Target: glutamine amidotransferase from a Nitrososphaerota archaeon.

Target sequence: MSVLIVDNGSPYVKDITLCLDKIGQNHVIKKYDDEILLSNYEKVILSGRQKNKKQINAVNSKIIRTCFNNETPLLGICYGAEIIALTFGGSIQKTDYVQGLNRIKIEKPIMLLEEGYCNVYESHSYVISHLPENFVCIASSDSSKHEIFCHNSKEIFGTQFHPEKSGECGIDLIRNFVNL

Starting minibinder sequence: MSIEEMYAETIELLNRYFESDDEIDPELYETLEKSMSNLFSSPDFAKHSEETAKSFRDSFEFLLEE

The two are predicted to dock like this:
């Protein structure tokens, strides 16, 4: 069984596939507007995006709810994290564009990462301002209160940063996600 | 009803609207628009924090942007 990468138009989808190749994880890329049968995949990764469109939001929100109902592990990256939070009643706030390396603090041990600090790659114009109920914050930085969050009982995770471009910390996060 | 509760109910209506694949239920769309209008025109919304108001507006603009 493979991991599905939902390509929302991120310039970094290839970097996601390179990480999965290094890990030895089989994967399939589908664009948001392709026909997607979620039952064919063991886990789902939502990519970031460059262009905002209502259709992309609707498709991703439907995928997120299906993963929630079927208990399919889900990782949202950047936009993917934002749309996960929004789908369940959280909120985002527009900010100045953030790009480059940033240090995040991991404040709670979870299966994906140990407590401590790591350097990650940021490229975003929004931050998650309120997490939905039953979601918990795992990591923060000076630029975002919710750099990593997860559901309290389901394997649903979000990162504001791009783990696929974040060196060892990012690869470790992706490896631990695909090995759930 | 708190501002947070009104927001959460409006987001739930939006999610149901998005789950309408090919046909948009006109009653659901009308209910959604009314819920958003009530939220944004509430005296509690205008009186609450500027940060909370900004977050809710940014979230809906993001979700509904063409």
């Amino acid at each position: 069984m493979s991991v599905l990468i939902v390509d929302n138009g991120s310039p970094y989808v290839k970097d996601i596939t390179l990480c999965l190749d290094k890990i030895g994880q089989n994967h399939v890329i589908k664009k948001y507007d392709d026909e997607i049968l979620l039952s064919n995949y063991e886990k789902v990764i939502l990519s970031g995006r460059q262009k905002n469109k209502k259709q992309i939001n609707a498709v991703n929100s439907k995928i997120i709810r299906t993963c929630f109902n079927n208990e399919t592990p889900l990782l949202g990256i950047c936009y993917g994290a934002e749309i996960i939070a929004l789908t369940f009643g959280g909120s985002i706030q527009k900010t100045d564009y953030v790009q480059g390396l940033n240090r995040i603090k991991i404040e709670k041990p979870i299966m994906l990462l140990e407590e401590g600090y790591c350097n990650v790659y940021e490229s975003h114009s929004y931050v998650i301002s309120h997490l939905p109920e039953n979601f918990v914050c795992i990591a923060s930085s000076d630029s975002s209160k919710h750099e990593i969050f997860c559901h309290n009982s389901k394997e649903i995770f979000g990162t504001q940063f791009h783990p696929e471009k974040s060196g060892e910390c990012g690869i470790d996060l992706i490896r631990n996600f695909v090995n759930l | 009803m708190s501002i947070e509760e009104m927001y959460a109910e409006t987001i739930e209506l939006l999610n149901r609207y998005f789950e309408s694949d090919d046909e948009i239920d006109p009653e659901l769309y009308e209910t959604l628009e009314k819920s958003m209008s009530n939220l944004f025109s509430s005296p509690d919304f205008a009186k609450h924090s500027e940060e909370t108001a900004k977050s809710f507006r940014d979230s809906f603009e993001f979700l509904l942007e063409e």

Every structure and every effect on binding described here comes from computation, not from an experiment.

## Trial 1

Q: What do leucine in place of Ser55 and aspartate in place of Glu61, both in the binder's fourth helix, do to the strength of the complex?

A: They are predicted to weaken it greatly. In the starting design, Ser55 hydrogen-bonds to the target's Gln93 and Ser129, while Glu61 only grazes target Asn52. Leucine's side chain cannot make those bonds, a plausible cause, but the variant cannot be placed reliably and neither substitution is tested alone. The starting sequence remains the working design.

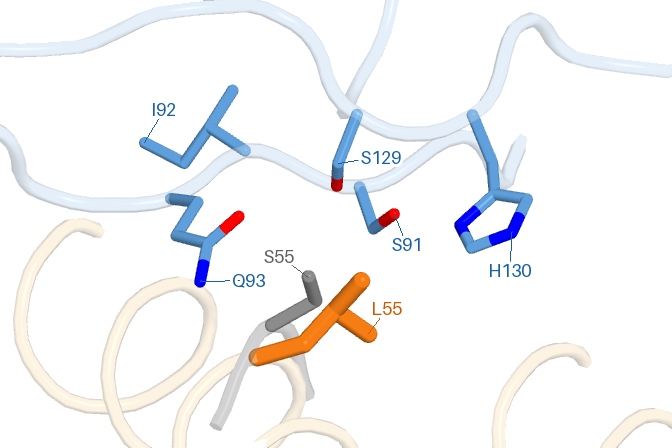
Leucine in place of Ser55 near target Gln93 and Ser129, with the old side chain gray, the new one orange and target residues blue. The close-ups each come from a single predicted structure, whose polar contacts are dashed; the description keeps to bonds found in a majority of the models.

## Trial 2

Q: True or false: asparagine in place of Leu63 and phenylalanine in place of Leu64 would cost the binder some binding.

A: True, predicted binding is lost, and the pair is dropped. Leu63 rests against the target's Asn57 and Leu86, whereas Leu64 hardly reaches target Lys54. Polar asparagine may be a poor partner for Leu86, though the variant's own contacts are uncertain.

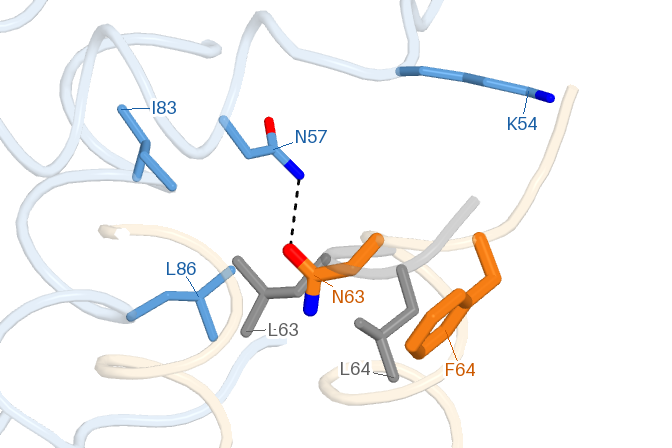
Asparagine in place of Leu63 and phenylalanine in place of Leu64, near target Lys54, Asn57 and Leu86.

## Trial 3

Q: Does aspartate in place of Glu65 leave the binder's affinity intact?

A: Yes, predicted affinity is essentially intact. The shorter acid in the binder's tail still touches and hydrogen-bonds to target Asn52. A bond between this residue's backbone and that of target Lys54 disappears at little apparent cost. The working design keeps Glu65.

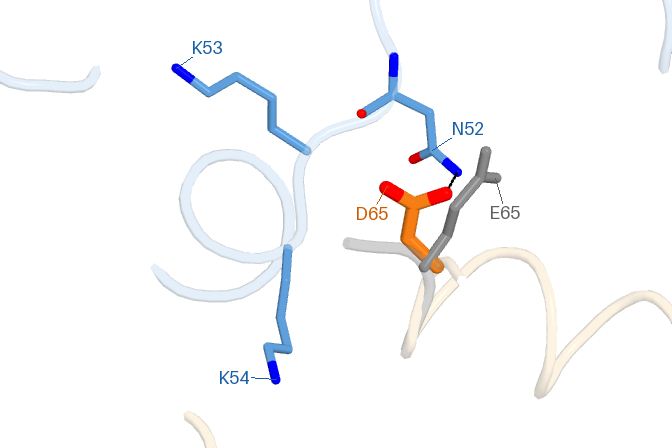
Aspartate in place of Glu65, beside target Asn52, Lys53 and Lys54.

## Trial 4

Q: What happens to the strength of the complex when the binder has glutamate in place of Asp21 and asparagine in place of Ser55?

A: It is predicted to fall, so neither is kept. Asp21, in a loop, forms a salt bridge with target Lys62, and Ser55 bonds to target Gln93 and Ser129. Both replacements preserve polarity but add length, which may spoil the fit. No dependable model of the new complex is available to confirm this.

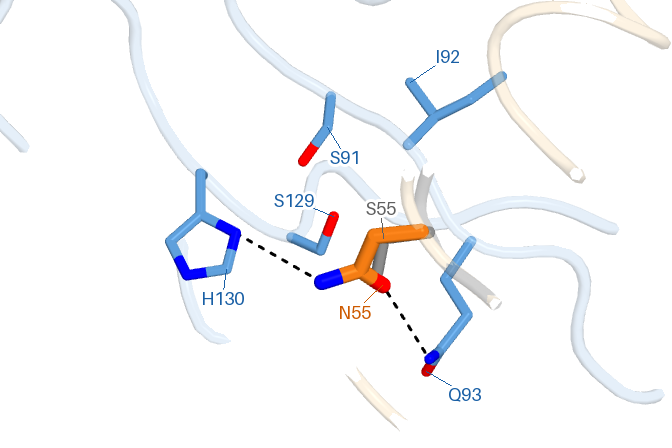
Asparagine in place of Ser55, near target Gln93 and Ser129.

## Trial 5

Q: True or false: leucine in place of Ser59 and serine in place of Phe62 would loosen the binder's hold.

A: True, the predicted loss is large, and both are discarded. Phe62 nestles among the target's Arg49, Tyr79, Leu86, Ile92 and Tyr126, while Ser59 bonds to the backbone of that same Ile92. Serine would probably leave this largely hydrophobic pocket empty, and leucine might crowd its edge, but where the variant sits is unclear.

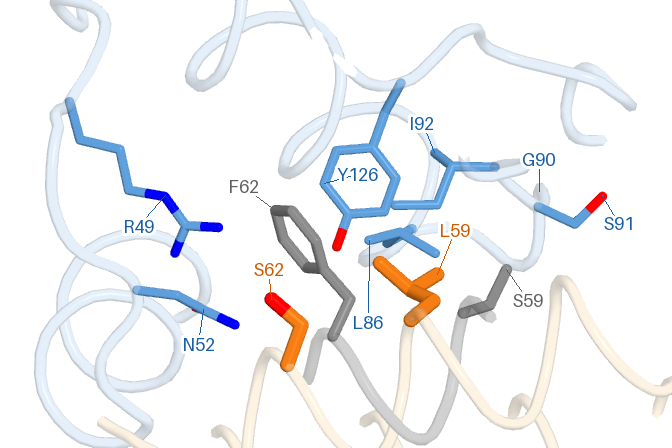
Serine in place of Phe62 and leucine in place of Ser59, overlaid on the earlier design's pose near target Leu86, Ile92 and Tyr126.

## Trial 6

Q: Do glutamate in place of Ser55 and tryptophan in place of Glu65 leave the binder's affinity intact?

A: No, predicted affinity drops. Glu55 trades serine's hydrogen bonds for new ones to target Ser91 and His130. Trp65 loses the bond to target Asn52 and only brushes it, while binder Leu63 no longer rests on target Asn57. The new contacts apparently fail to repay the losses, and the working design stands.

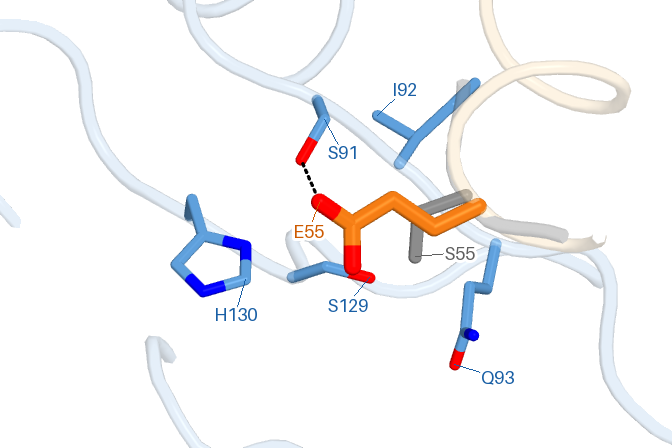
Glutamate in place of Ser55, among target Ser91, Gln93, Ser129 and His130.

## Trial 7

Q: What do leucine in place of Glu51 and serine in place of Phe56 on the binder do to the complex?

A: They weaken it sharply in the prediction and are set aside. Glu51 hydrogen-bonds to target Gln93 through both side chain and backbone. Phe56 scarcely meets target Ser91, so any role it has may lie in supporting the binder's fold. Without a trustworthy placement of the variant, the cause stays open.

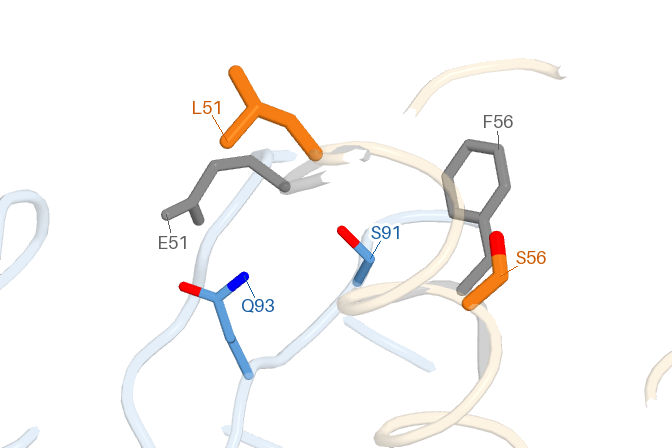
Leucine in place of Glu51 and serine in place of Phe56, near target Ser91 and Gln93.

## Trial 8

Q: True or false: leucine in place of Ile11 and isoleucine in place of Phe18, in the binder's first helix, would cost some binding.

A: False; predicted binding rises greatly, and both enter the working design. Leu11 keeps the contact with target Gly89. Ile18 lies against target Lys54 and Ala58, as phenylalanine does, and also reaches Asn57. Binder Glu19 gains a hydrogen bond to target Ser61, while binder Asn15 leaves target Arg65 and shifts its bond from the backbone of target Thr87 to that of Leu86. The helix may settle more snugly, though neither substitution can claim the credit alone.

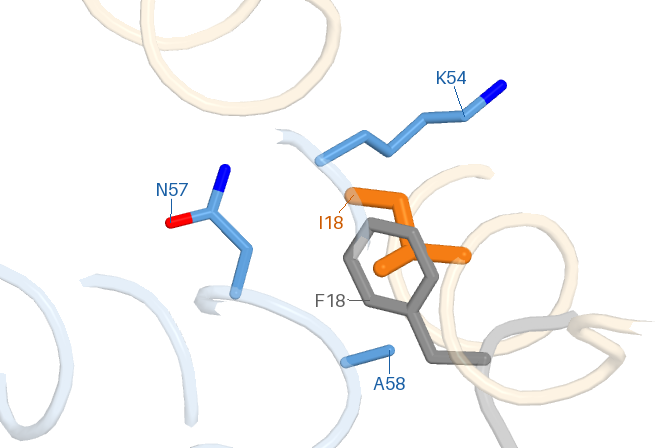
Isoleucine in place of Phe18, beside target Lys54, Asn57 and Ala58.

## Trial 9

Q: Does glutamine in place of Leu64 leave the binder's affinity intact?

A: No, computed affinity drops steeply, so Leu64 stays. The contacts do not explain this: either residue only skims target Lys54, and binder Ser59 even gains contact with target Ser91. Perhaps leucine helps hold the end of the fourth helix against the binder's own core.

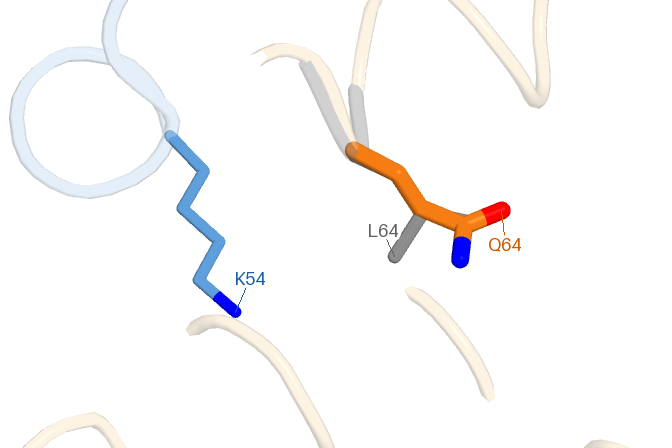
Glutamine in place of Leu64, near target Lys54.

## Trial 10

Q: What does phenylalanine in place of the binder's Asn15 do to the strength of the complex?

A: It is predicted to strengthen it, and Phe15 joins the working design. The hydrogen bond to the backbone of target Leu86 gives way to a ring lying across target Ser61, Ile83, Leu86 and Thr87. Binder Glu19 also shifts its packing from target Ser61 to Ala58. Covering this partly hydrophobic patch seems worth more than the polar bond.

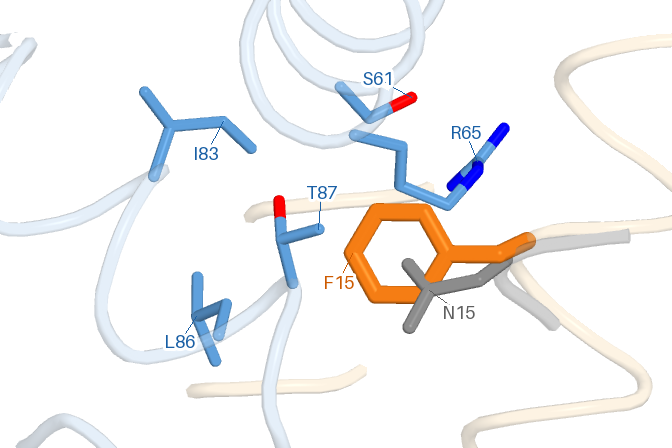
Phenylalanine in place of Asn15, among target Ser61, Ile83, Leu86 and Thr87.

## Trial 11

Q: True or false: glycine in place of Ser59 would cost the binder some binding.

A: False; predicted binding is retained at about the same level. Glycine gives up the hydrogen bond to the backbone of target Ile92, and binder Tyr7 loses contact with target Ser91. Neither interaction appears essential, but with nothing gained, Ser59 stays.

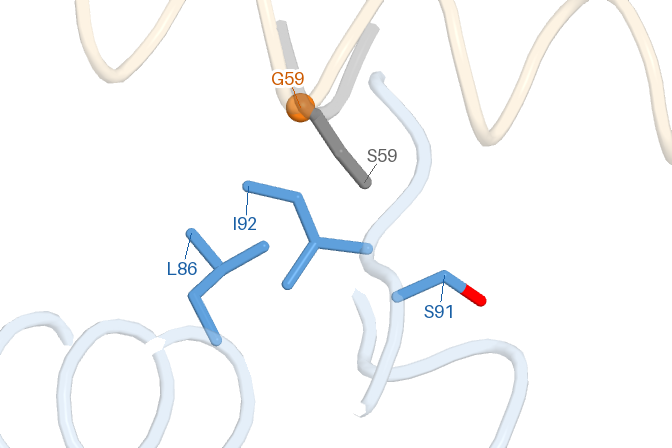
Glycine in place of Ser59, near target Leu86, Ser91 and Ile92.

## Trial 12

Q: Is the binder's affinity intact with phenylalanine in place of Leu11 and valine in place of Glu51?

A: No, modelled affinity falls a long way, and the pair is rejected. Phe11 meets target Leu86 instead of Gly89, binder Tyr7 loses its packing against target Gly90 and Ser91, and binder Glu19 leaves target Ala58. Val51 preserves the backbone bond to target Gln93. This suggests that the bulky ring displaces the first helix, although valine, a poor helix former, may contribute.

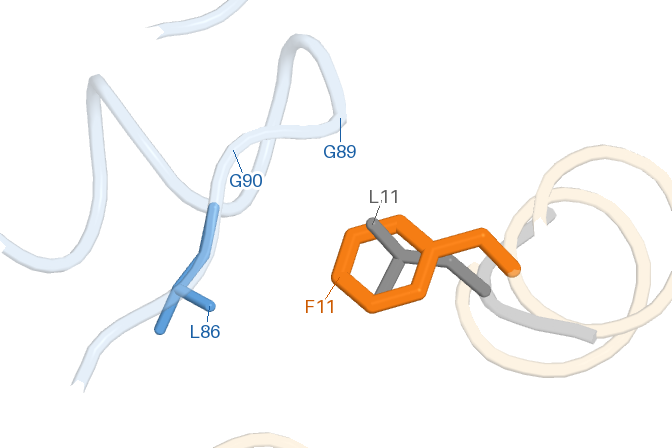
Phenylalanine in place of Leu11, near target Leu86, Gly89 and Gly90.

## Trial 13

Q: What does threonine in place of the binder's Lys54 do to the strength of the complex?

A: Nothing notable, by prediction. Threonine still leans on target Gln93 but lacks lysine's hydrogen bond to the backbone of target Lys94. Binder Glu51 also loses its backbone bond to Gln93. These bonds look dispensable, and the working design is unchanged.

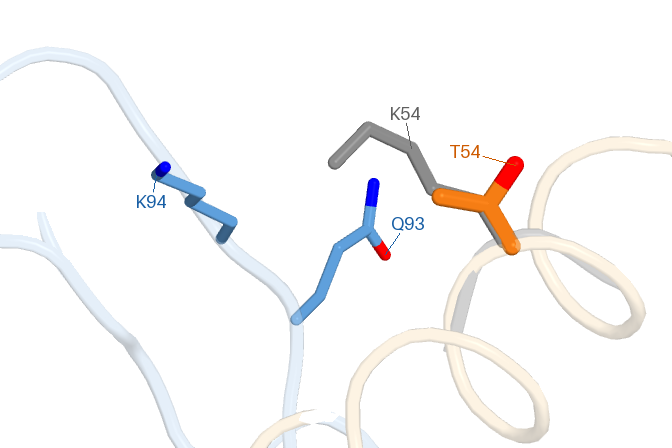
Threonine in place of binder Lys54, beside target Gln93 and Lys94.

## Trial 14

Q: True or false: phenylalanine in place of Leu63 and aspartate in place of Glu66 would cost the binder some binding.

A: True, predicted binding is lost, and neither is adopted. Phe63 keeps leucine's contacts and adds target Ile83, but Asp66 lacks the salt bridge to target Lys54, and binder Glu65 loses its hydrogen bonds to target Asn52 and Lys54. Either the larger ring or the shorter acid could be unsettling the tail.

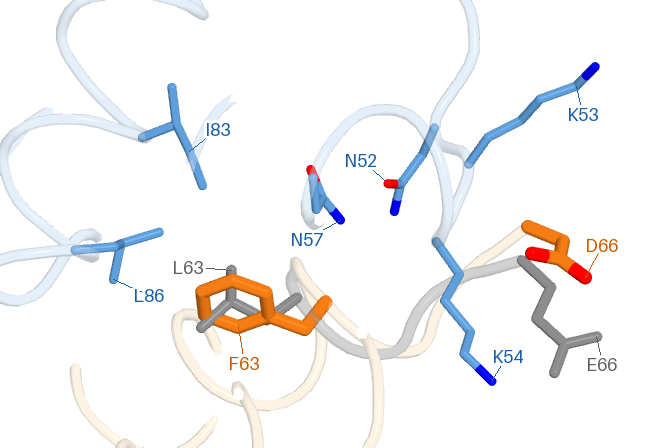
Phenylalanine in place of Leu63 and aspartate in place of Glu66, near target Asn52, Lys54, Ile83 and Leu86.

## Trial 15

Q: Do serine in place of Phe15 and glutamate in place of Lys54, both on the binder, leave its affinity intact?

A: No, predicted affinity drops heavily, and both are dropped. Ser15 bonds to target Arg65 but abandons the patch around Ile83 and Leu86, while Glu54 makes only glancing contact with target Gln93. Binder Glu19 and Glu51 lose hydrogen bonds, though Ser55 gains some. Since position 54 tolerates threonine, the missing ring is the likelier cause, but the charge reversal could also matter.

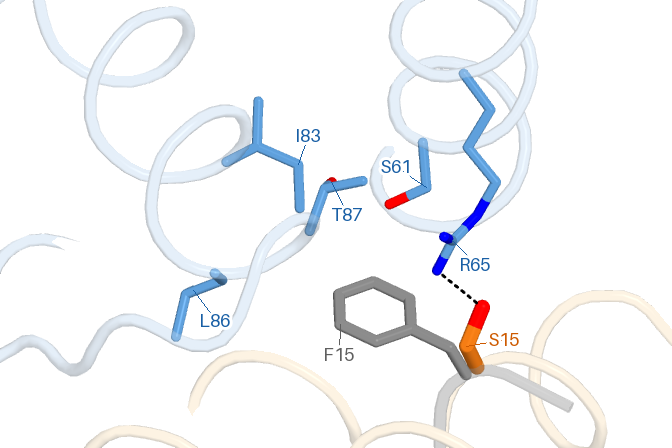
Serine in place of Phe15, near target Arg65, Ile83 and Leu86.

## Trial 16

Q: What do glutamine in place of Phe15 and methionine in place of Glu19 on the binder do to the complex?

A: They are expected to weaken it, so the working design stands. Gln15 bonds to target Arg65 and the Leu86 backbone, but retains close packing only with Thr87. Met19 still lies against target Ala58 and Lys62, yet cannot reproduce the salt bridge to Arg65 or the hydrogen bond to Ser61. Lost hydrophobic cover and lost charge pairing may both count.

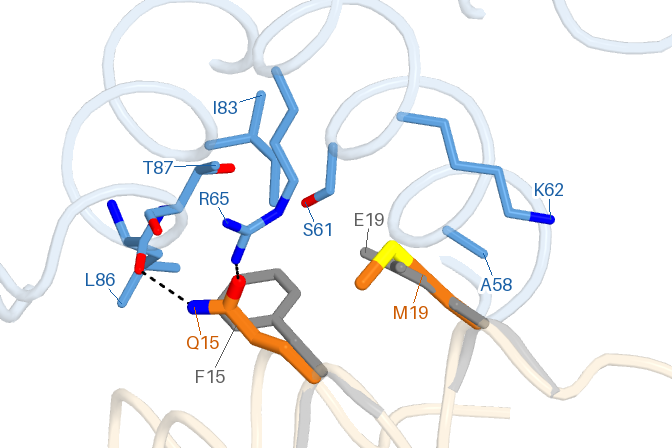
Glutamine in place of Phe15 and methionine in place of Glu19, near target Ser61, Arg65 and Leu86.

## Trial 17

Q: True or false: glutamine in place of Glu66 would cost the binder some binding.

A: False; computed binding is about the same, and Glu66 stays. The salt bridge to target Lys54 disappears, as does binder Phe62's contact with target Arg49. A charge pair at the chain's end may be worth little, which suggests that its loss alone does not explain trial 14.

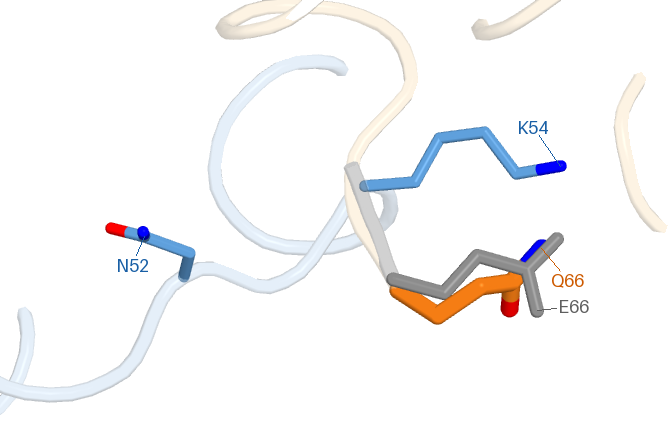
Glutamine in place of Glu66, near target Asn52 and Lys54.

## Trial 18

Q: Do serine in place of Phe62 and glutamate in place of Leu63 leave the binder's affinity intact?

A: No, predicted affinity plunges, and neither is kept. Both original side chains cover target Leu86, and Phe62 also reaches target Tyr79, Ile92 and Tyr126. A small hydroxyl and a charge probably suit this greasy surface poorly. As in trial 5, which also has Ser62, no reliable bound arrangement emerges.

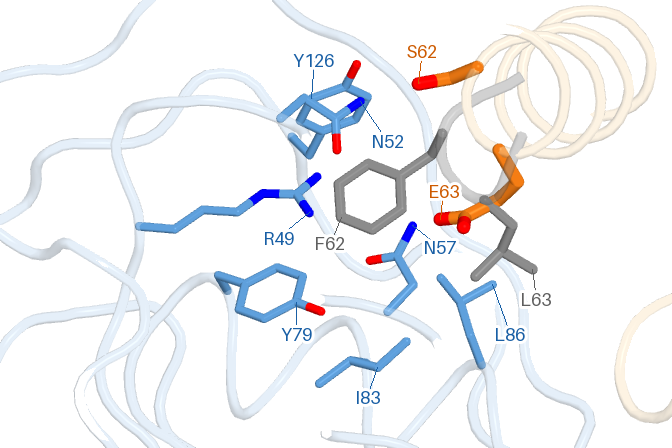
Serine in place of Phe62 and glutamate in place of Leu63, overlaid on the earlier design's pose near target Tyr79, Leu86 and Tyr126.

## The resulting design

The best design is that of trial 10, with leucine in place of Ile11, phenylalanine in place of Asn15 and isoleucine in place of Phe18. Its predicted binding is far stronger than the starting design's, and its interface is modelled with confidence.

Final sequence: MSIEEMYAETLELLFRYIESDDEIDPELYETLEKSMSNLFSSPDFAKHSEETAKSFRDSFEFLLEE

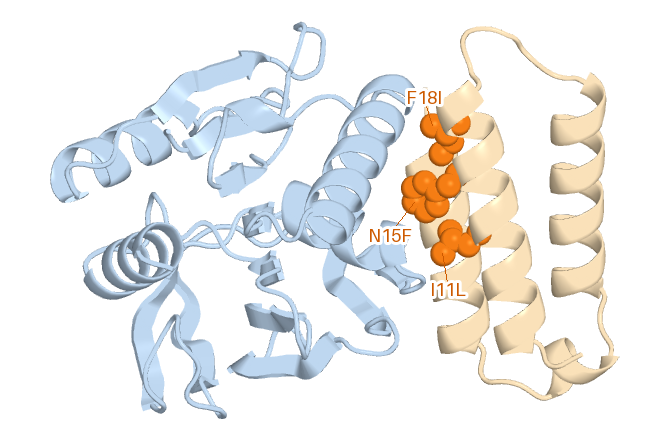
The whole final complex, with the target pale blue, the binder pale orange and the side chains that differ from the start as orange spheres.

On the binder's first helix, the predictions favor an aromatic ring at 15 over target Ile83 and Leu86, the only gain traced to a single substitution. They also favor the aliphatic pair Leu11 and Ile18. Tyr7 against target Gly90 and an acid at 19 facing target Arg65 look worth keeping, though neither is tested alone.

On the fourth helix, the predictions favor Phe62 in the pocket lined by target Tyr79, Leu86, Ile92 and Tyr126, leucine at 63, and a small hydrogen-bonding serine at 55, all on the evidence of paired substitutions. Leu64 matters despite minimal contact with the target. Binder positions 54, 59, 65 and 66 each tolerate a substitution that sheds a polar bond. The changes to avoid are polar replacements for the binder's hydrophobic residues at 15, 62, 63 and 64 and, less certainly, extra bulk at 11, 55 and 63.